Target, a proteinase inhibitor I42 chagasin domain-containing protein from Siphonobacter: MKQWSLMGALLLLSVGAWAQGPGRLTLGVGNSREIRLGSNPEMGHQWTYALSDSSIVKITSKYQANKPPRPGAGGEQIYTVKGLRKGTTLWILTYVPPDPTQKPARTVHYLITVH

Starting design, a 68-residue minibinder: QKKYKIELSKETMTNEQIYEDVLKFIEENRDDVSPEVFELFKKTLEDNPTKEEYIHLVELLKEWLEAQ

Folding the sequences together gives this model.
Amino acid sequence: MKQWSLMGALLLLSVGAWAQGPGRLTLGVGNSREIRLGSNPEMGHQWTYALSDSSIVKITSKYQANKPPRPGAGGEQIYTVKGLRKGTTLWILTYVPPDPTQKPARTVHYLITVH
Amino acid sequence: QKKYKIELSKETMTNEQIYEDVLKFIEENRDDVSPEVFELFKKTLEDNPTKEEYIHLVELLKEWLEAQ
């Protein structure tokens, strides 16, 4: 009799950073991973990012407002990471306030491995 | 080839000691990262991350440098 332990179910319920080892992503060439970051562009905040090696992955993003959408309620910046070439890259994201002379409100870091 | 050495301990070091050691490590290795990534790391350090965040950042940077 095999026990179907759904360790993955606990990971789905956990805070993503804690359960998935925030700061590391692994994917194959041609495959994609998605991350979601809280964002409020109507209040002037923006996510920006840098890669240490832009040949390793392709990054695209879109914004999705919270439901029901309300002025000022914010949403998520949804990043899709597609593996282009075997290797590694750092991916550093900053959440920039509307006054660019202020320090970033949040920073997130990943080491991405494409295998 | 190049060996990247830094040891951090949240149990024995203050935030100020960790900050100084991480900054020194990044400065010593600035030629191995793009100027944009270097400046982003420096700004991140100035945002007062926790000890765990410092250690995590350095581990990621070190791992990437060693994979080159």

The site is a face of the target's strands, with hydrophobic Leu90, Ile92 and Leu111 alongside polar Arg24, Thr88 and His109, and Ser52 on a neighboring loop. Helices 2 and 3 of the binder lie against it. All structures and outcomes here are predictions rather than measurements, and real binding may differ. Each trial makes one change to the template, the best design so far.

## Trial 1: A67I

Binder Ala67, on helix 3, only grazes target Thr88. Isoleucine here is computed to be strongly unfavorable, and the binder can no longer be placed reliably. A β-branched side chain suits a helix less well than alanine and may also crowd the target.

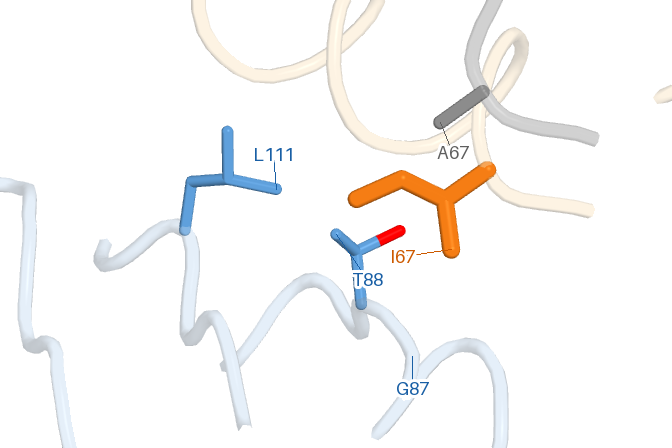
A67I overlaid on the template's pose near target Gly87, Thr88 and Leu111, with the old side chain gray, the new one orange and target residues blue. Each close-up shows one of several predicted models, with close polar atoms joined by dashes; the text follows the consensus of the predictions, so the two can differ.

## Trial 2: L61V

Binder Leu61, also on helix 3, makes marginal contact with target Leu90. The change is computed to be unfavorable, leaving no dependable pose to inspect. Valine is shorter and a poorer helix former, so it may undermine the binder's own packing.

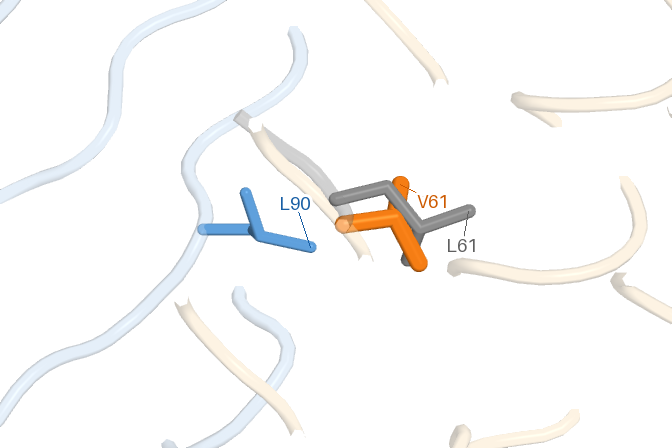
L61V beside target Leu90.

## Trial 3: F38V

Binder Phe38, on helix 2, has no consistent contact with the target. Valine is computed to be unfavorable, and the binder's placement becomes uncertain. Interface contacts do not explain this, though the ring may help hold the helices together.

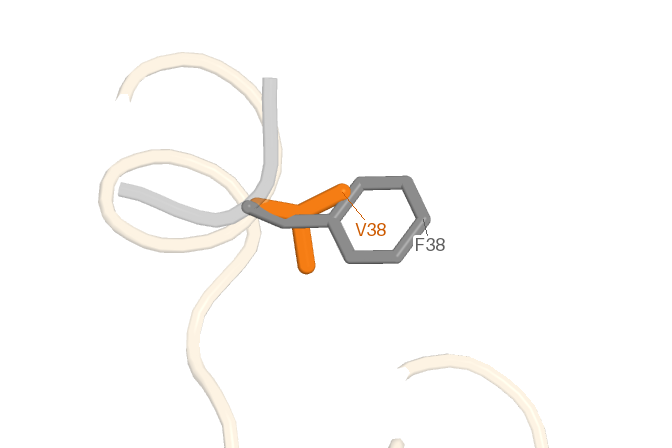
F38V, with no target residue near enough to show.

## Trial 4: D47Y

Binder Asp47, on helix 2, rests against target loop residues Lys103 and Pro104. Tyrosine is computed to be favorable, and D47Y enters the template.

The binder shifts, and Tyr47 meets target Thr94, Pro104 and Thr107. Binder Leu40 gains target Ser52, binder Thr44 trades target Thr107 for Ile92, and binder Phe41 loses that isoleucine. The benefit may come from removing a carboxylate that is costly to shield from water, more than from adding a ring.

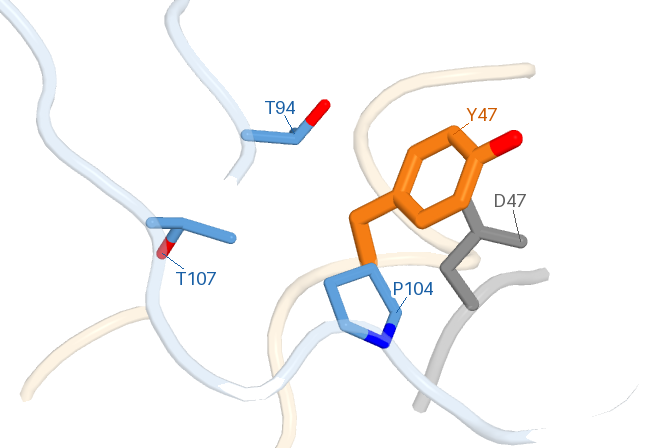
D47Y near target Thr94, Pro104 and Thr107, with the previous binder overlaid on the new pose.

## Trial 5: E63D

Binder Glu63, on helix 3, forms a salt bridge with target Arg24 and lies against target Leu111. Shortening it is computed to be unfavorable. Aspartate keeps the bridge but misses the leucine, and binder Thr44 loses target Ile92. Reach apparently matters as well as charge.

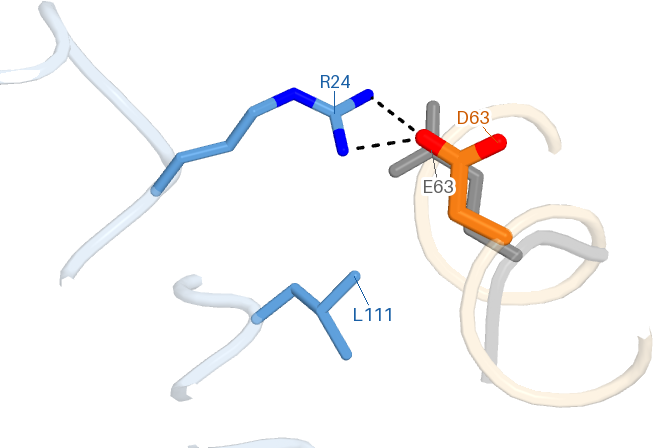
E63D with target Arg24 and Leu111.

## Trial 6: F41G

Binder Phe41, on helix 2, covers target Leu90. Glycine is computed to be unfavorable. It makes no lasting target contact, the pose moves, and binder Thr44 parts from target Ile92. Lost hydrophobic burial and a more flexible helix probably both contribute.

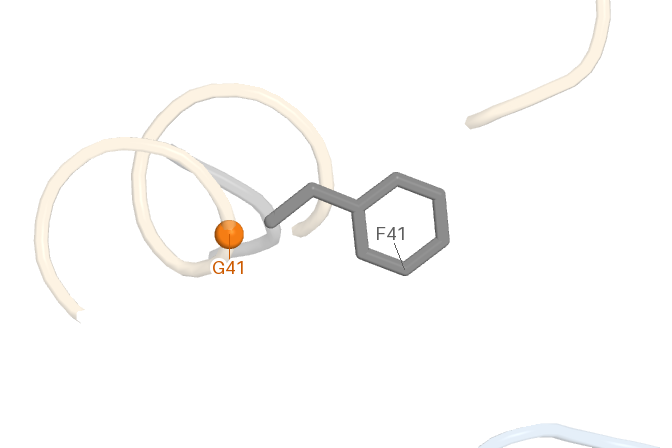
F41G, with the template overlaid on the new pose and no target residue near enough to show.

## Trial 7: E63W

Tryptophan replaces binder Glu63, the partner of target Arg24 and Leu111. This change is computed to be unfavorable.

In a shifted pose, the ring touches both residues plus target Pro22 and Gly23, while binder His56 and Glu59 gain contacts along target residues 20 to 22. However, the salt bridge disappears, as do the hydrogen bonds from binder Trp64 to target Ser52 and the Thr88 backbone. The added contacts seem not to repay the lost polar pairing.

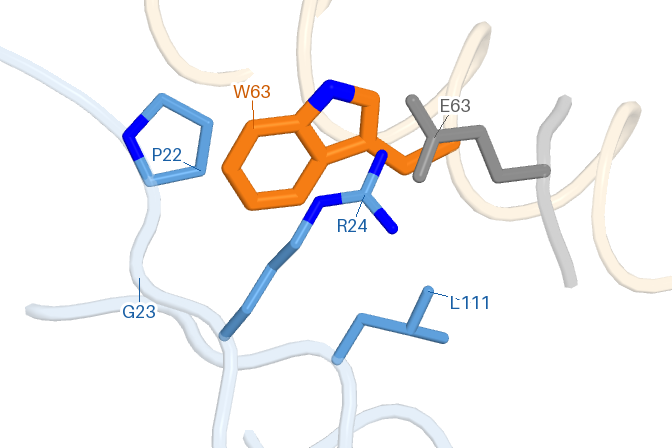
E63W with target Pro22, Gly23, Arg24 and Leu111.

## Trial 8: L40F

Binder Leu40, on helix 2, sits against target Ala50 and Ser52. Phenylalanine is computed to be strongly unfavorable, and no reliable complex emerges. The rigid ring is probably too bulky for the space that leucine fills.

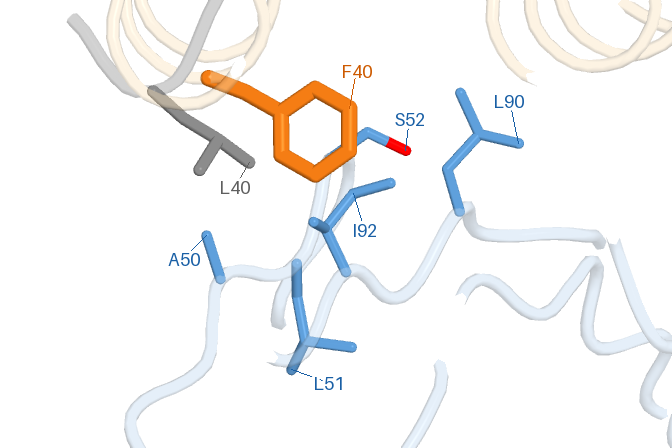
L40F among target Ala50, Leu51, Ser52, Leu90 and Ile92.

## Trial 9: T44Y

Binder Thr44, on helix 2, contacts target Ile92. Its replacement is computed to be unfavorable. Tyrosine lies instead against target Thr107 and His109, and both it and binder His56 hydrogen-bond to that histidine. The pose shifts, suggesting that making room for the ring costs more than these bonds return.

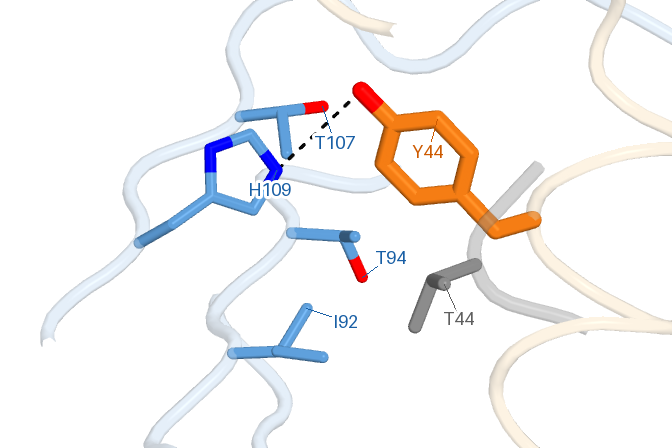
T44Y with target Ile92, Thr94, Thr107 and His109.

## Trial 10: L57F

Binder Leu57, on helix 3, leans on target His109. Phenylalanine is computed to be favorable, so L57F joins D47Y in the template.

The new side chain keeps the same partner, and an aromatic ring may fit the flat imidazole better. Elsewhere, binder His56 gains a hydrogen bond to the backbone of target Pro22, while binder Leu40 loses target Ser52.

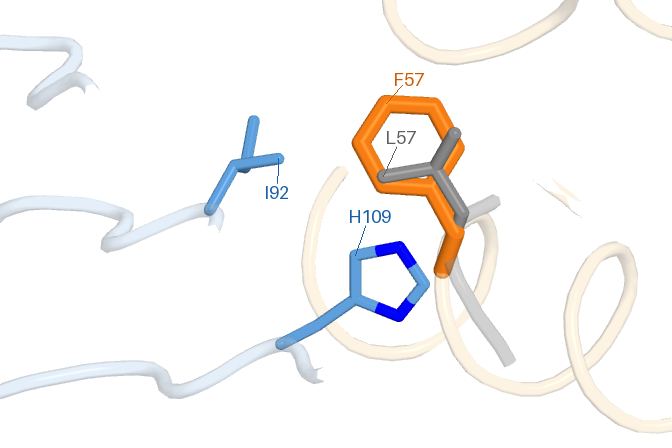
L57F with target Ile92 and His109.

## Trial 11: H56Y

Binder His56, on helix 3, now hydrogen-bonds to the backbone of target Pro22. The change is computed to be strongly unfavorable. Tyrosine touches the proline without bonding to it, and binder Leu40 regains target Ser52. The lost bond may contribute, but a poor fit of the longer side chain beside this loop could matter more.

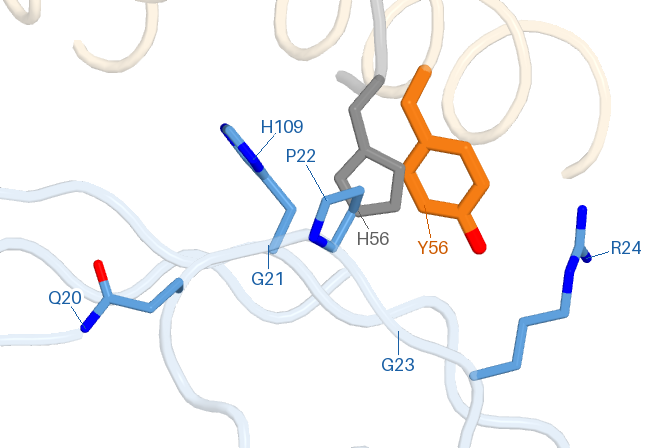
H56Y near target Gln20 through Arg24 and His109.

## Trial 12: V37N

Binder Val37, on helix 2, abuts target Ser52. Asparagine is computed to be favorable, and V37N is carried forward.

Asn37 keeps the contact and adds a hydrogen bond to the serine's backbone, so an amide plausibly suits this polar loop better than methyl groups do. Binder Thr44 also gains a hydrogen bond to target His109, while binder His56 loses its bond to target Pro22.

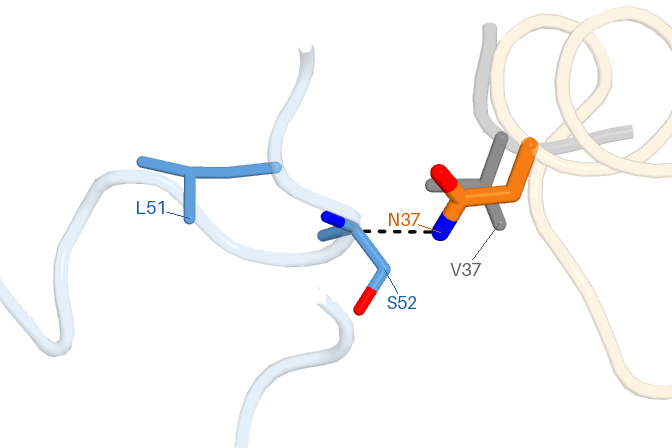
V37N beside target Leu51 and Ser52.

## Trial 13: Y47A

Binder Tyr47 lies against target Pro104 and Thr107. Trimming it to alanine is computed to be roughly neutral, and the template keeps tyrosine.

Alanine retains only the proline contact. Binder Asn48 reaches target Lys103 and binder Glu53 hydrogen-bonds to target Thr107, while binder Thr44 loses its bond to target His109. The ring appears dispensable, supporting the idea that D47Y helps mainly by removing aspartate.

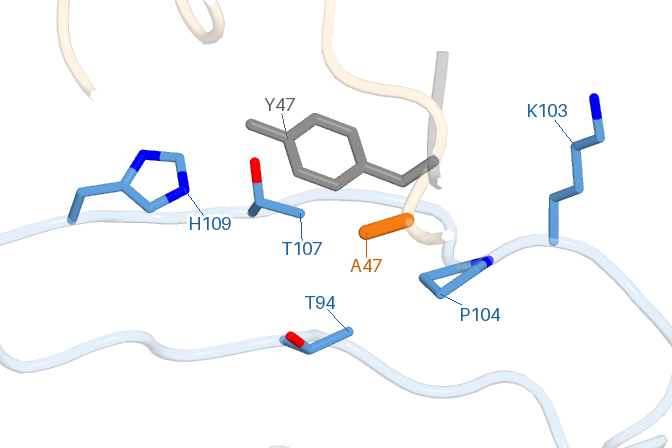
Y47A with target Thr94, Lys103, Pro104, Thr107 and His109.

## Trial 14: L60M

Binder Leu60, on helix 3, nestles among target Arg24, His109, Tyr110 and Leu111. Methionine is computed to be unfavorable. It gains target Gly23 but leaves His109 and Tyr110. Binder Leu61 meets target Leu90, and binder Thr44 loses its hydrogen bond. Branched leucine probably fills this spot better than a flexible chain.

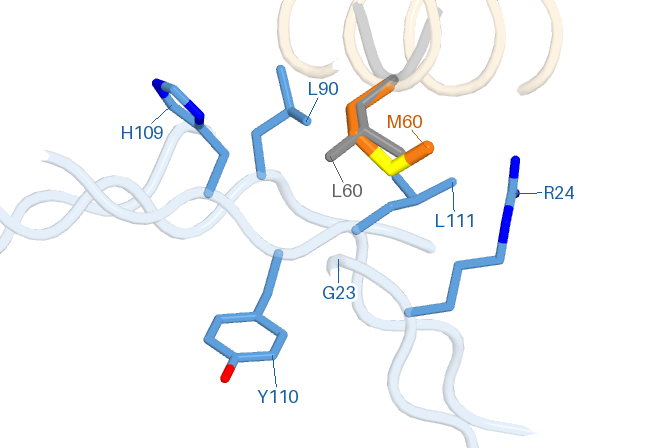
L60M among target Gly23, Arg24, Leu90, His109, Tyr110 and Leu111.

## Trial 15: E63W

With L57F and V37N now present, tryptophan again replaces binder Glu63, still paired with target Arg24 and touching Leu111. The result is computed to be unfavorable.

The ring contacts both residues but cannot form the salt bridge, the likely common cause in the two tryptophan trials. Binder Leu61 gains target Leu90, while binder Leu60 loses target Arg24 and binder Thr44 its hydrogen bond.

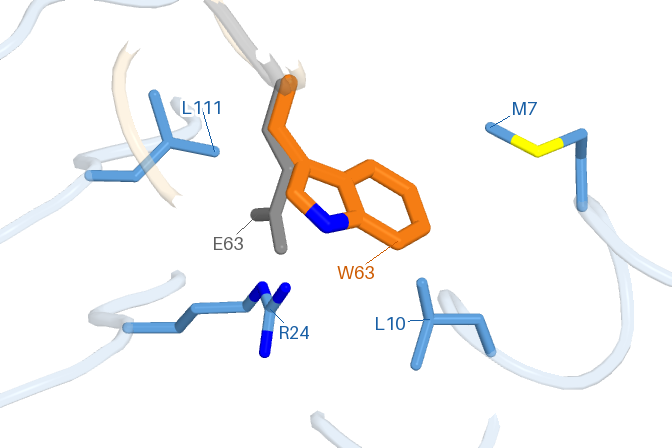
E63W near target Met7, Leu10, Arg24 and Leu111, with the template overlaid on the new pose.

## Trial 16: H56N

Binder His56 now only brushes target Pro22, Gly23 and His109. Asparagine is computed to make little difference, so histidine stays. The new side chain rests against the proline, suggesting that this edge tolerates a compact polar residue.

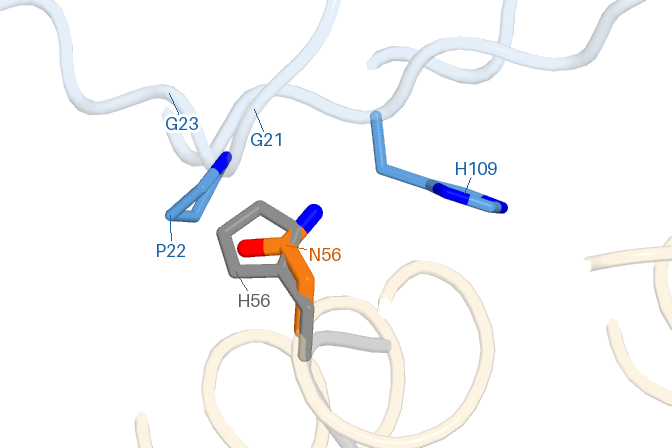
H56N with target Gly21, Pro22, Gly23 and His109.

## The resulting design

The best design combines V37N/D47Y/L57F and is computed to be far more favorable than the start, with a confidently predicted interface.

Its sequence: QKKYKIELSKETMTNEQIYEDVLKFIEENRDDVSPENFELFKKTLEYNPTKEEYIHFVELLKEWLEAQ

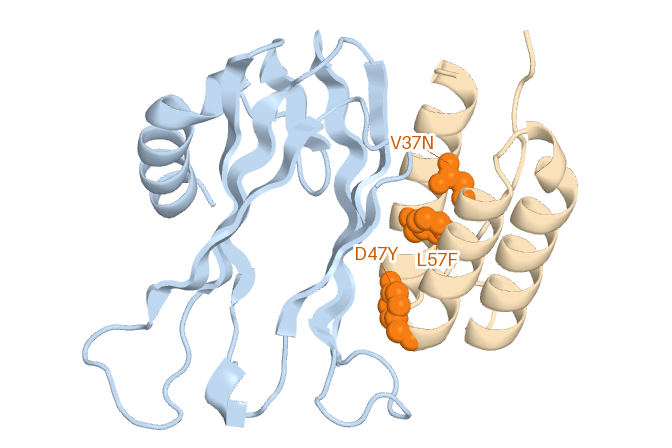
The final complex, with the target pale blue, the binder pale orange and side chains that differ from the start as orange spheres.

On binder helix 3, the predictions favor aromatic Phe57 against target His109, branched Leu60 over target residues 109 to 111, and Glu63, an acid long enough to reach both target Arg24 and Leu111. Binder Trp64, never varied, covers target Leu90 and Leu111 and hydrogen-bonds to target Ser52 and the Thr88 backbone.

On helix 2, they favor an amide at position 37 for the backbone of target Ser52, hydrophobic Leu40 and Phe41 over target Ile92 and Leu90, and compact Thr44 beside target His109. Binder position 47 accepts uncharged tyrosine or alanine.

The predictions disfavor extra bulk at binder positions 40, 44, 56 and 67, shortening or uncharging Glu63, and shrinking Phe41. They also disfavor valine at binder positions 38 and 61, where larger hydrophobic side chains probably support the fold.